User: Which surface of the target does this nanobody cover? The target is an SseB N-terminal domain-containing protein from Streptomyces.

Target: MGLTEQIASYREGRGDPARLVGEFRRTTLLVPLTNTDVDVDAERPFVAAGGLMSAVSGGIRWLYAFTDEEALARFACARGEDGREWPYLAMLGARLLDAVVPMSDRPAGVAVNVADGDGSMLFPPVAGIVPDAFAVDVDPGADGGHGAVA

Starting nanobody: QVQLQESGGGLVQPGGSLRLSCAASGFTLRNSAMSWVRQAPGEGREWVSGIFSLIDLDDYADSVKGRFTIARDNVKNTLYLLMDSLKSDDTAVYYCAKSPPRHQTLDSLDLDSWGQGTQVTVSS

A model of the two together, with the target as the first chain:
């Protein structure tokens, strides 16, 4: 059972958050590349200018990730860029959480299949998802949820 | 005119070290996901390590993790593989390879440009 099926199960109330995160970690995801940082300073960390496409909302950097080229194509279509193939870097979800999230200038999570409505899922920067050092809910008084957020 | 030229291979005893180099031309190494791949006699190709230099993201196959280090020098446009604690199982031809520009990867053999390879032989 793949990540999209686990997302569907989770949204229908049958999913286990730990199982959903586990499936994410084992899934190869397509992370869209941007060319906006090529002309500025290619030796800088991706954080500010980034080679990886992201959006900032509520102080959190959301890295975009897609389960296949069709999901990425739907995102491109929603942005008015259908008919072009977006360049991407393919990597395991585990690498995205464990290696890329720590490179961010702020708390970072992953937004999966954002153009797919009920097929989309957020993986926020909390304990059980990202390394504890980069989770927003690890300190005293933290009461953040575990697992993915819709 | 992408060109990749490996060097630095040779014969070494178990426990020894080698540094492989891959001189790149026709593209900027900084902008590409690059890999080292090896092929032992009579076996398929095995991905060893990869790096996406723009964000310094690297990864390693479990069989070499802790023993091998991938590195690059963006000024010289050169990729390196530093190999320590070599074992007989590391005997192979080592290739430097580049991801396709639009479908880049760090941990697969979907690579569109390859060097000619350099032989590493670990013999007791």
């Amino acid at each position: 059972m793949g990540l999209t099926e686990q997302i569907a199960s989770y949204r229908e109330g049958r999913g286990d958050p730990a199982r959903l995160v586990g499936e994410f970690r084992r899934t190869t995801l397509l992370v869209p590349l941007t060319n906006t940082d090529v002309d500025v300073d290619a030796e800088r960390p991706f954080v500010a200018a980034g080679g990886l496409m992201s959006a900032v909302s509520g102080g959190i950097r959301w890295l975009y990730a897609f389960t296949d080229e069709e999901a990425l194509a739907r995102f491109a279509c929603a942005r008015g860029e259908d008919g072009r193939e977006w360049p991407y870097l393919a990597m395991l979800g585990a690498r995205l959480l464990d290696a890329v999230v720590p490179m961010s200038d702020r708390p970072a999570g992953v937004a999966v299949n954002v153009a797919d409505g009920d097929g989309s899922m957020l993986f926020p920067p909390v304990a059980g998802i990202v390394p504890d050092a980069f989770a927003v809910d690890v300190d005293p008084g933290a009461d953040g949820g575990h697992g993915a957020v819709a | 005119q992408v060109q990749l030229q490996e060097s630095g291979g040779g014969l070494v005893q178990p426990g020894g070290s080698l540094r492989l180099s891959c001189a790149a031309s026709g593209f900027t190494l900084r902008n590409s996901a690059m890999s080292w791949v090896r092929q032992a006699p009579g076996e398929g190709r095995e991905w060893v390590s990869g790096i996406f230099s723009l964000i310094d993201l690297d990864d390693y196959a479990d069989s070499v993790k802790g023993r091998f280090t991938i590195a690059r020098d963006n000024v010289k446009n050169t990729l390196y593989l530093l190999m320590d604690s070599l074992k007989s199982d590391d005997t192979a031809v080592y290739y430097c390879a580049k991801s396709p520009p639009r479908h880049q990867t760090l941990d697969s053999l979907d690579l569109d440009s390859w060097g000619q390879g350099t032989q590493v032989t670990v013999s007791s």

Reply: It covers the target strand from Y88 to M91, a helical stretch from R95 to M103, and nearby loops, mainly using CDR2 and CDR3. Numbering runs sequentially along each chain, not by an antibody scheme. All structures and binding effects here are a model's predictions, plausible but unmeasured. Each design is compared with the reference, the best one so far, initially the starting nanobody.

User: Does S99A in the binder help or harm binding?

Reply: It is predicted to harm it. Binder S99, in CDR3, has no steady contact with the target, yet with alanine the complex cannot be placed reliably. The hydroxyl may support the loop's shape, but the contacts do not say.

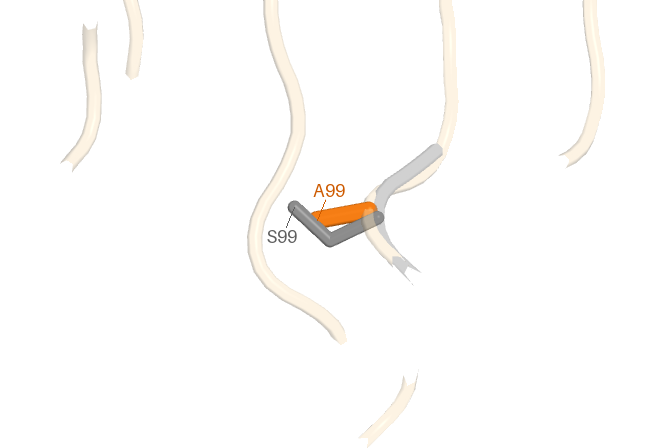
S99A is overlaid on the reference pose, old side chain gray and new orange, with no target residue (blue in other close-ups) near enough to draw. These views use one predicted model apiece and draw its polar contacts as dashes; only those that persist from model to model count as bonds in the text.

User: Would D58T bind any differently from the reference?

Reply: Yes, more weakly, by prediction. Binder D58, in CDR2, makes a backbone hydrogen bond to target R95, while the threonine design has no dependable binding mode. Branching next to the backbone may disturb the loop in this sequence context.

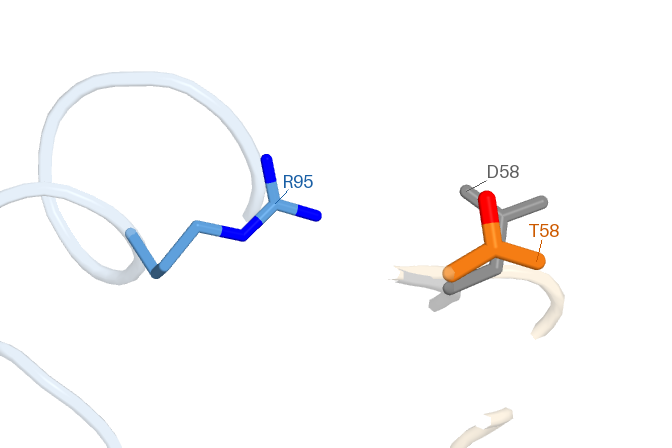
D58T is overlaid on the reference pose beside target R95.

User: Is H103V likely to reinforce the interaction?

Reply: Yes, it is predicted to. Histidine and valine at this CDR3 position both rest against target Y88. The difference appears next door, where binder R102 gains a salt bridge to target E69 and gives up contacts with target P87 and the E85 backbone. That charge pairing may explain the gain. H103V joins the reference.

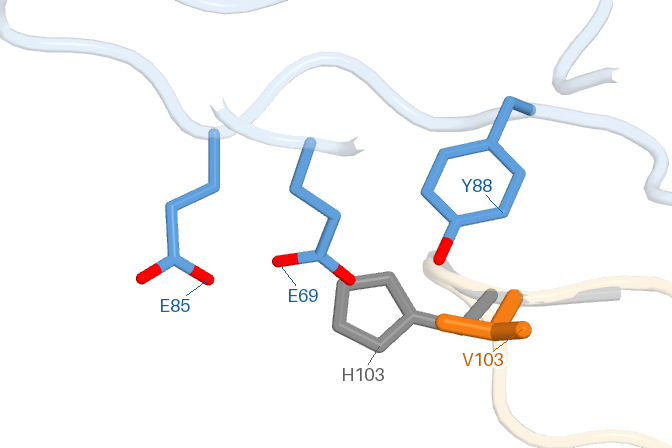
H103V is shown with target E69, E85 and Y88.

User: Is N31D+I55V likely to make the binder stickier?

Reply: No, it is predicted to be far less sticky. Binder N31, in CDR1, has no steady partner, while I55, in CDR2, leans on target L52. The pair adds a negative charge and trims a hydrophobic side chain, leaving the placement uncertain. Neither can be blamed separately.

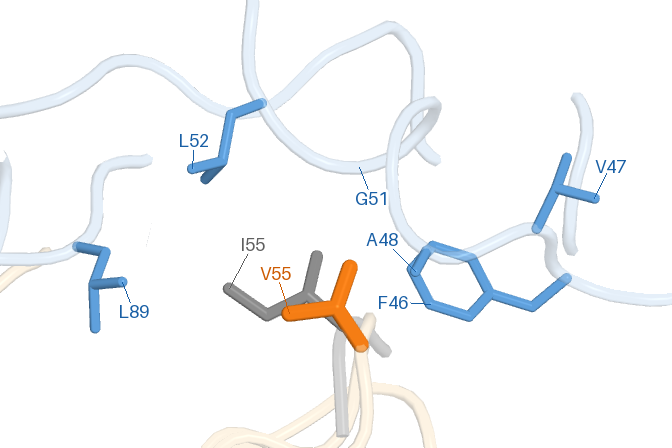
I55V is overlaid on the reference pose near target F46, L52 and L89.

User: Could P101K weaken the interaction?

Reply: Yes, a large weakening is expected. Binder P101 only grazes target P87, but the lysine design has no convincing fit. Proline restricts the backbone, so it may hold the following CDR3 residues in position.

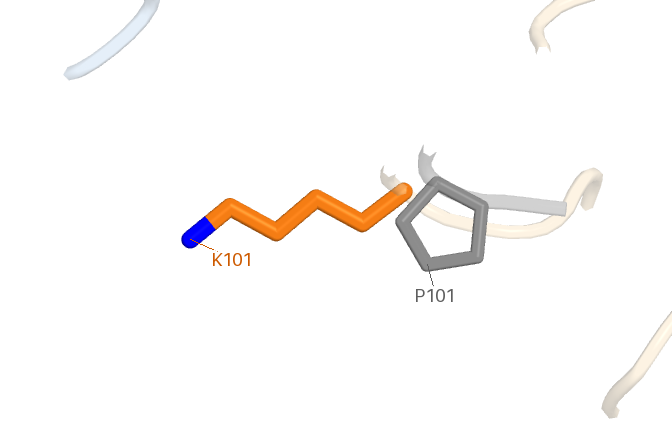
P101K is shown with no target residue near enough to draw.

User: Tell me plainly whether L54I+V103R+T105S helps or harms.

Reply: It is predicted to help. Binder R103 keeps valine's packing on target Y88, adding a hydrogen bond to it and a salt bridge to target E69. Arginine plausibly suits this spot because its long stem can lie along a ring while its tip reaches an acid.

Binder residue 54 moves from target G51 to G50, and residue 105 still only brushes target L89 and A90. Binder I55 and L57 also pick up contacts with target M103 and M91, respectively. The three mutations share the credit and enter the reference.

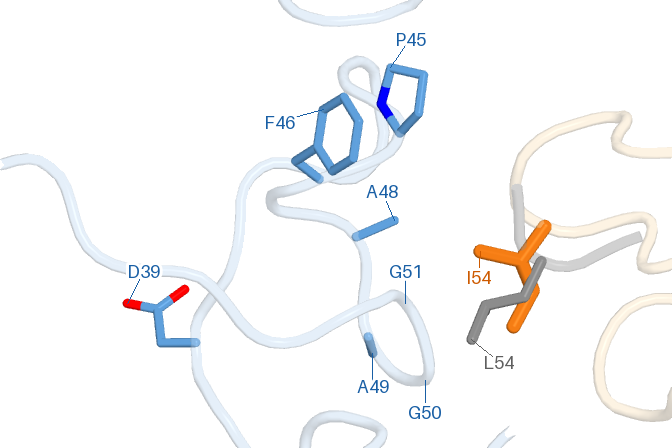
L54I is shown with target residues including F46, G50 and G51.

User: Would I54Y+D58T change how the binder holds the target?

Reply: Yes, the modelled hold is far weaker. Binder Y54 covers target G51 as well as G50, and binder L57 gains contact with target R95. However, T58 loses the backbone hydrogen bond to R95 and scarcely reaches it. That loss may matter, though this design does not separate the mutations.

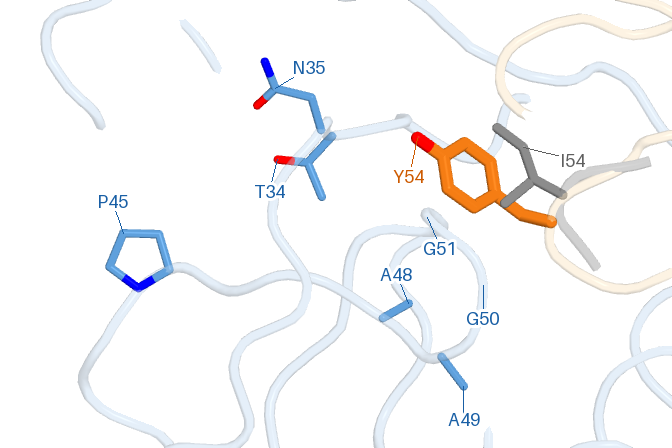
I54Y is shown with target residues including A49, G50 and G51.

User: Is the interaction likely to be reinforced by I54L?

Reply: No, it is predicted to be undermined. Restoring leucine moves the contact from target G50 back to G51. This isolates position 54 and favors isoleucine over leucine here. The two are equal in size, so shape presumably matters against this glycine-rich loop.

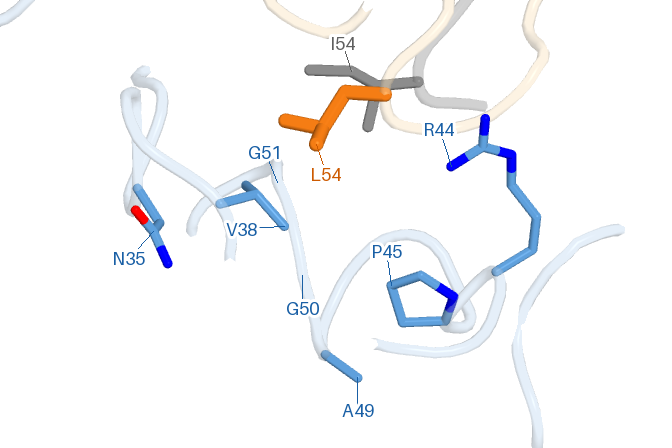
I54L is shown with target residues including P45, G50 and G51.

User: Is D58T+Q104M likely to make the binder stickier?

Reply: No, predicted binding is about the same, so the reference stays. Binder M104 retains glutamine's backbone hydrogen bonds to target Y88 and A90 and its packing on L89, and also reaches target L33. Such backbone pairing need not depend on one particular side chain. T58 keeps its bond to target R95 this time, so threonine does not always break it. The mutations could be neutral or could offset each other.

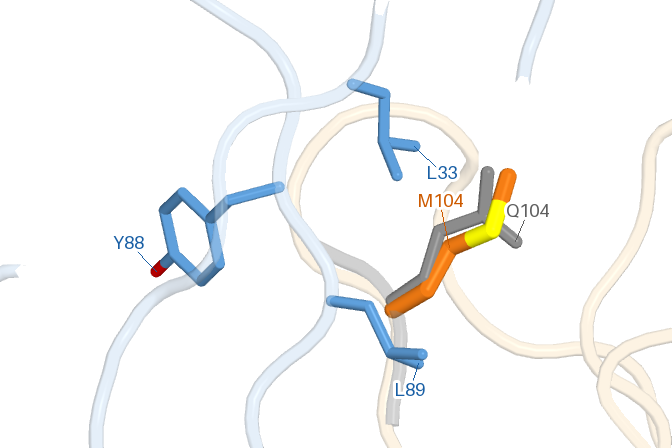
Q104M is shown with target L33, Y88 and L89.

User: Could R30Y+D58Y weaken the interaction?

Reply: Yes, it is expected to. Binder position 30, in CDR1, has no steady contact before or after. Y58 loses the hydrogen bond to target R95, and binder I55 comes off target M103. A bulky ring at 58 may unsettle CDR2, though R30Y could contribute.

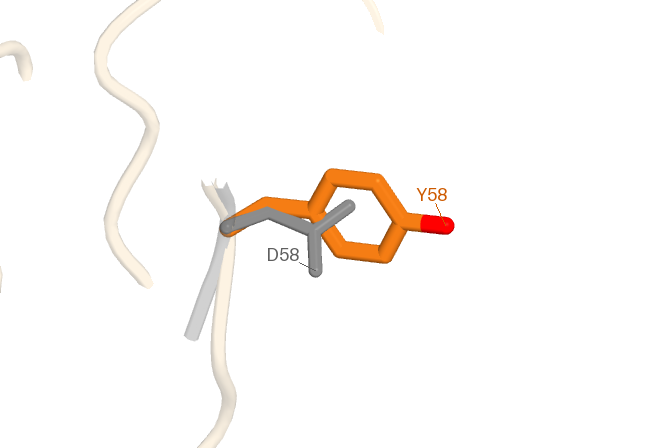
D58Y is shown with no target residue near enough to draw.

User: Does F52Y+I55R help or harm?

Reply: It helps, in the prediction. Binder F52, in CDR2, sits against target L33 and L89, whereas Y52 lies on L89 and M91 and hydrogen-bonds to the A90 backbone. Tyrosine thus keeps an aromatic ring and adds a polar link to the strand, a plausible source of the gain. Binder R55 only skims target M103, where isoleucine packed on both L52 and M103.

The whole binder also shifts: its I54 gains target L33 and G51, its R103 gains target A90, and its L57 leaves target M91. Both mutations enter the reference.

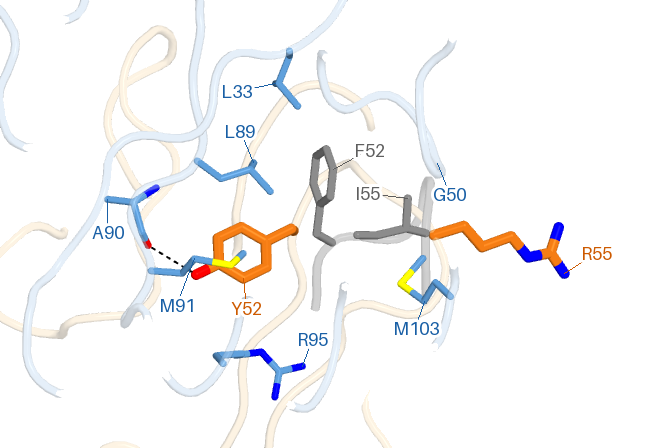
F52Y+I55R is shown with target residues including L89, A90, M91 and M103.

User: Would Y52F+S105T bind any differently from that reference?

Reply: Yes, far more weakly, as modelled. Binder F52 still packs on target L89 and M91 but lacks the hydroxyl that bonds to A90, and binder R103 loses its A90 contact too. Residue 105 hardly meets target A90 either way. This points to the hydroxyl, although S105T is not excluded.

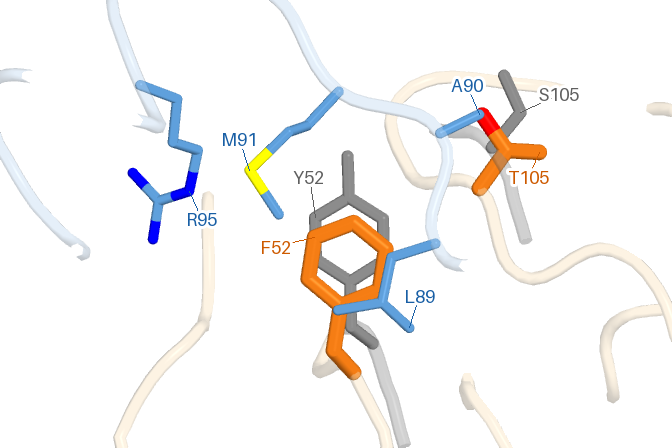
Y52F+S105T is shown with target L89, A90, M91 and R95.

User: Is R102Y+S105N likely to reinforce the interaction?

Reply: No, it is predicted to undermine it severely. In the reference, binder R102 forms salt bridges with target E69 and E85, packs on E85 and Y88, and pairs with the Y88 backbone. Binder S105 is marginal to the interface. The new design has no reliable placement, and losing a positive charge beside two acids seems the likelier cause.

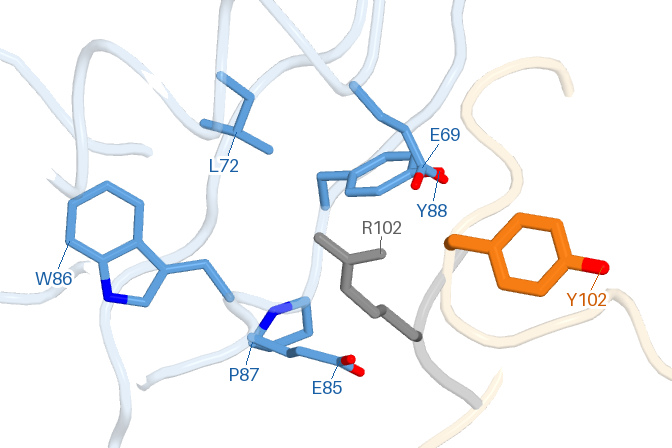
R102Y is overlaid on the reference pose near target E69, E85 and Y88.

User: Is I54Y+D58N likely to make the binder stickier?

Reply: Yes, it is predicted to be stickier, and it becomes the reference. Binder Y54 keeps target G50 and G51 and trades L33 for L52 and L89, while N58 preserves the backbone bond to target R95. Binder R55 now packs on target M103 and hydrogen-bonds to its backbone, though binder L57 loses target V100.

Glycines expose backbone on which a flat ring can lie. Yet I54Y fares badly alongside D58T in the earlier background, so its value probably depends on residue 58, the shifted pose, or both.

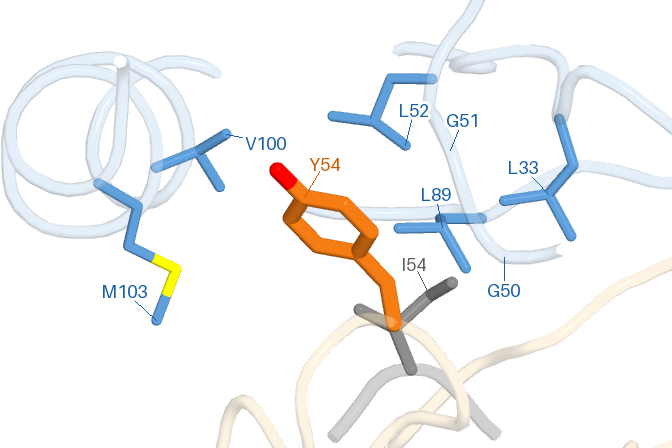
I54Y is shown with target residues including G50, G51, L52 and L89.

User: Could Q104V weaken the interaction?

Reply: Yes, the computed weakening is large. Binder Q104 pairs with the backbone of target Y88 and A90 and rests on L89, while the valine design finds no trustworthy fit. Glutamine and methionine both keep those contacts, which suggests a need for a longer side chain that is unbranched near the backbone.

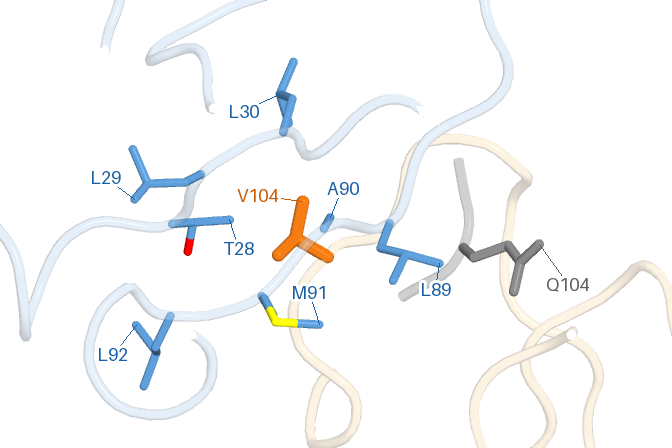
Q104V is overlaid on the reference pose near target L89, A90 and M91.

User: Which design comes out best overall?

Reply: The one carrying F52Y+L54Y+I55R+D58N+H103R+T105S. It is predicted to bind far better than the start, with a confidently modelled interface.

Its sequence: QVQLQESGGGLVQPGGSLRLSCAASGFTLRNSAMSWVRQAPGEGREWVSGIYSYRDLNDYADSVKGRFTIARDNVKNTLYLLMDSLKSDDTAVYYCAKSPPRRQSLDSLDLDSWGQGTQVTVSS

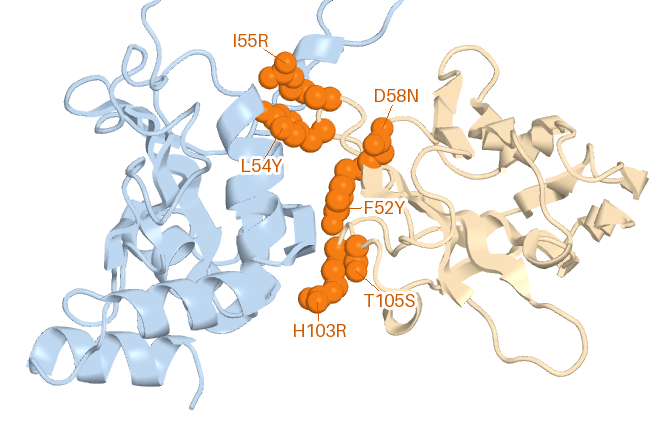
The final complex shows the target in pale blue and the binder in pale orange, with side chains that differ from the start as orange spheres.

User: What does this target want from a binder?

Reply: The predictions favor a CDR3 that pairs its backbone with target Y88 and A90 through binder positions 102 and 104. They favor arginine at 102 facing target E69, arginine at 103 against target Y88, and a long side chain such as glutamine at 104 over target L89.

In CDR2, they favor tyrosine at 52 bonding to target A90 and, together with N58, tyrosine at 54 on the glycine loop. Binder R55 and L57 cover target M103. Target R95 is held by a backbone bond from aspartate or asparagine at 58 and a salt bridge from binder D59.

They disfavor S99A, P101K and Q104V, and no design with threonine or tyrosine at 58 improves on its reference. Binder S99 and P101 appear worth keeping despite little or no target contact, probably because they shape the loop that does the binding.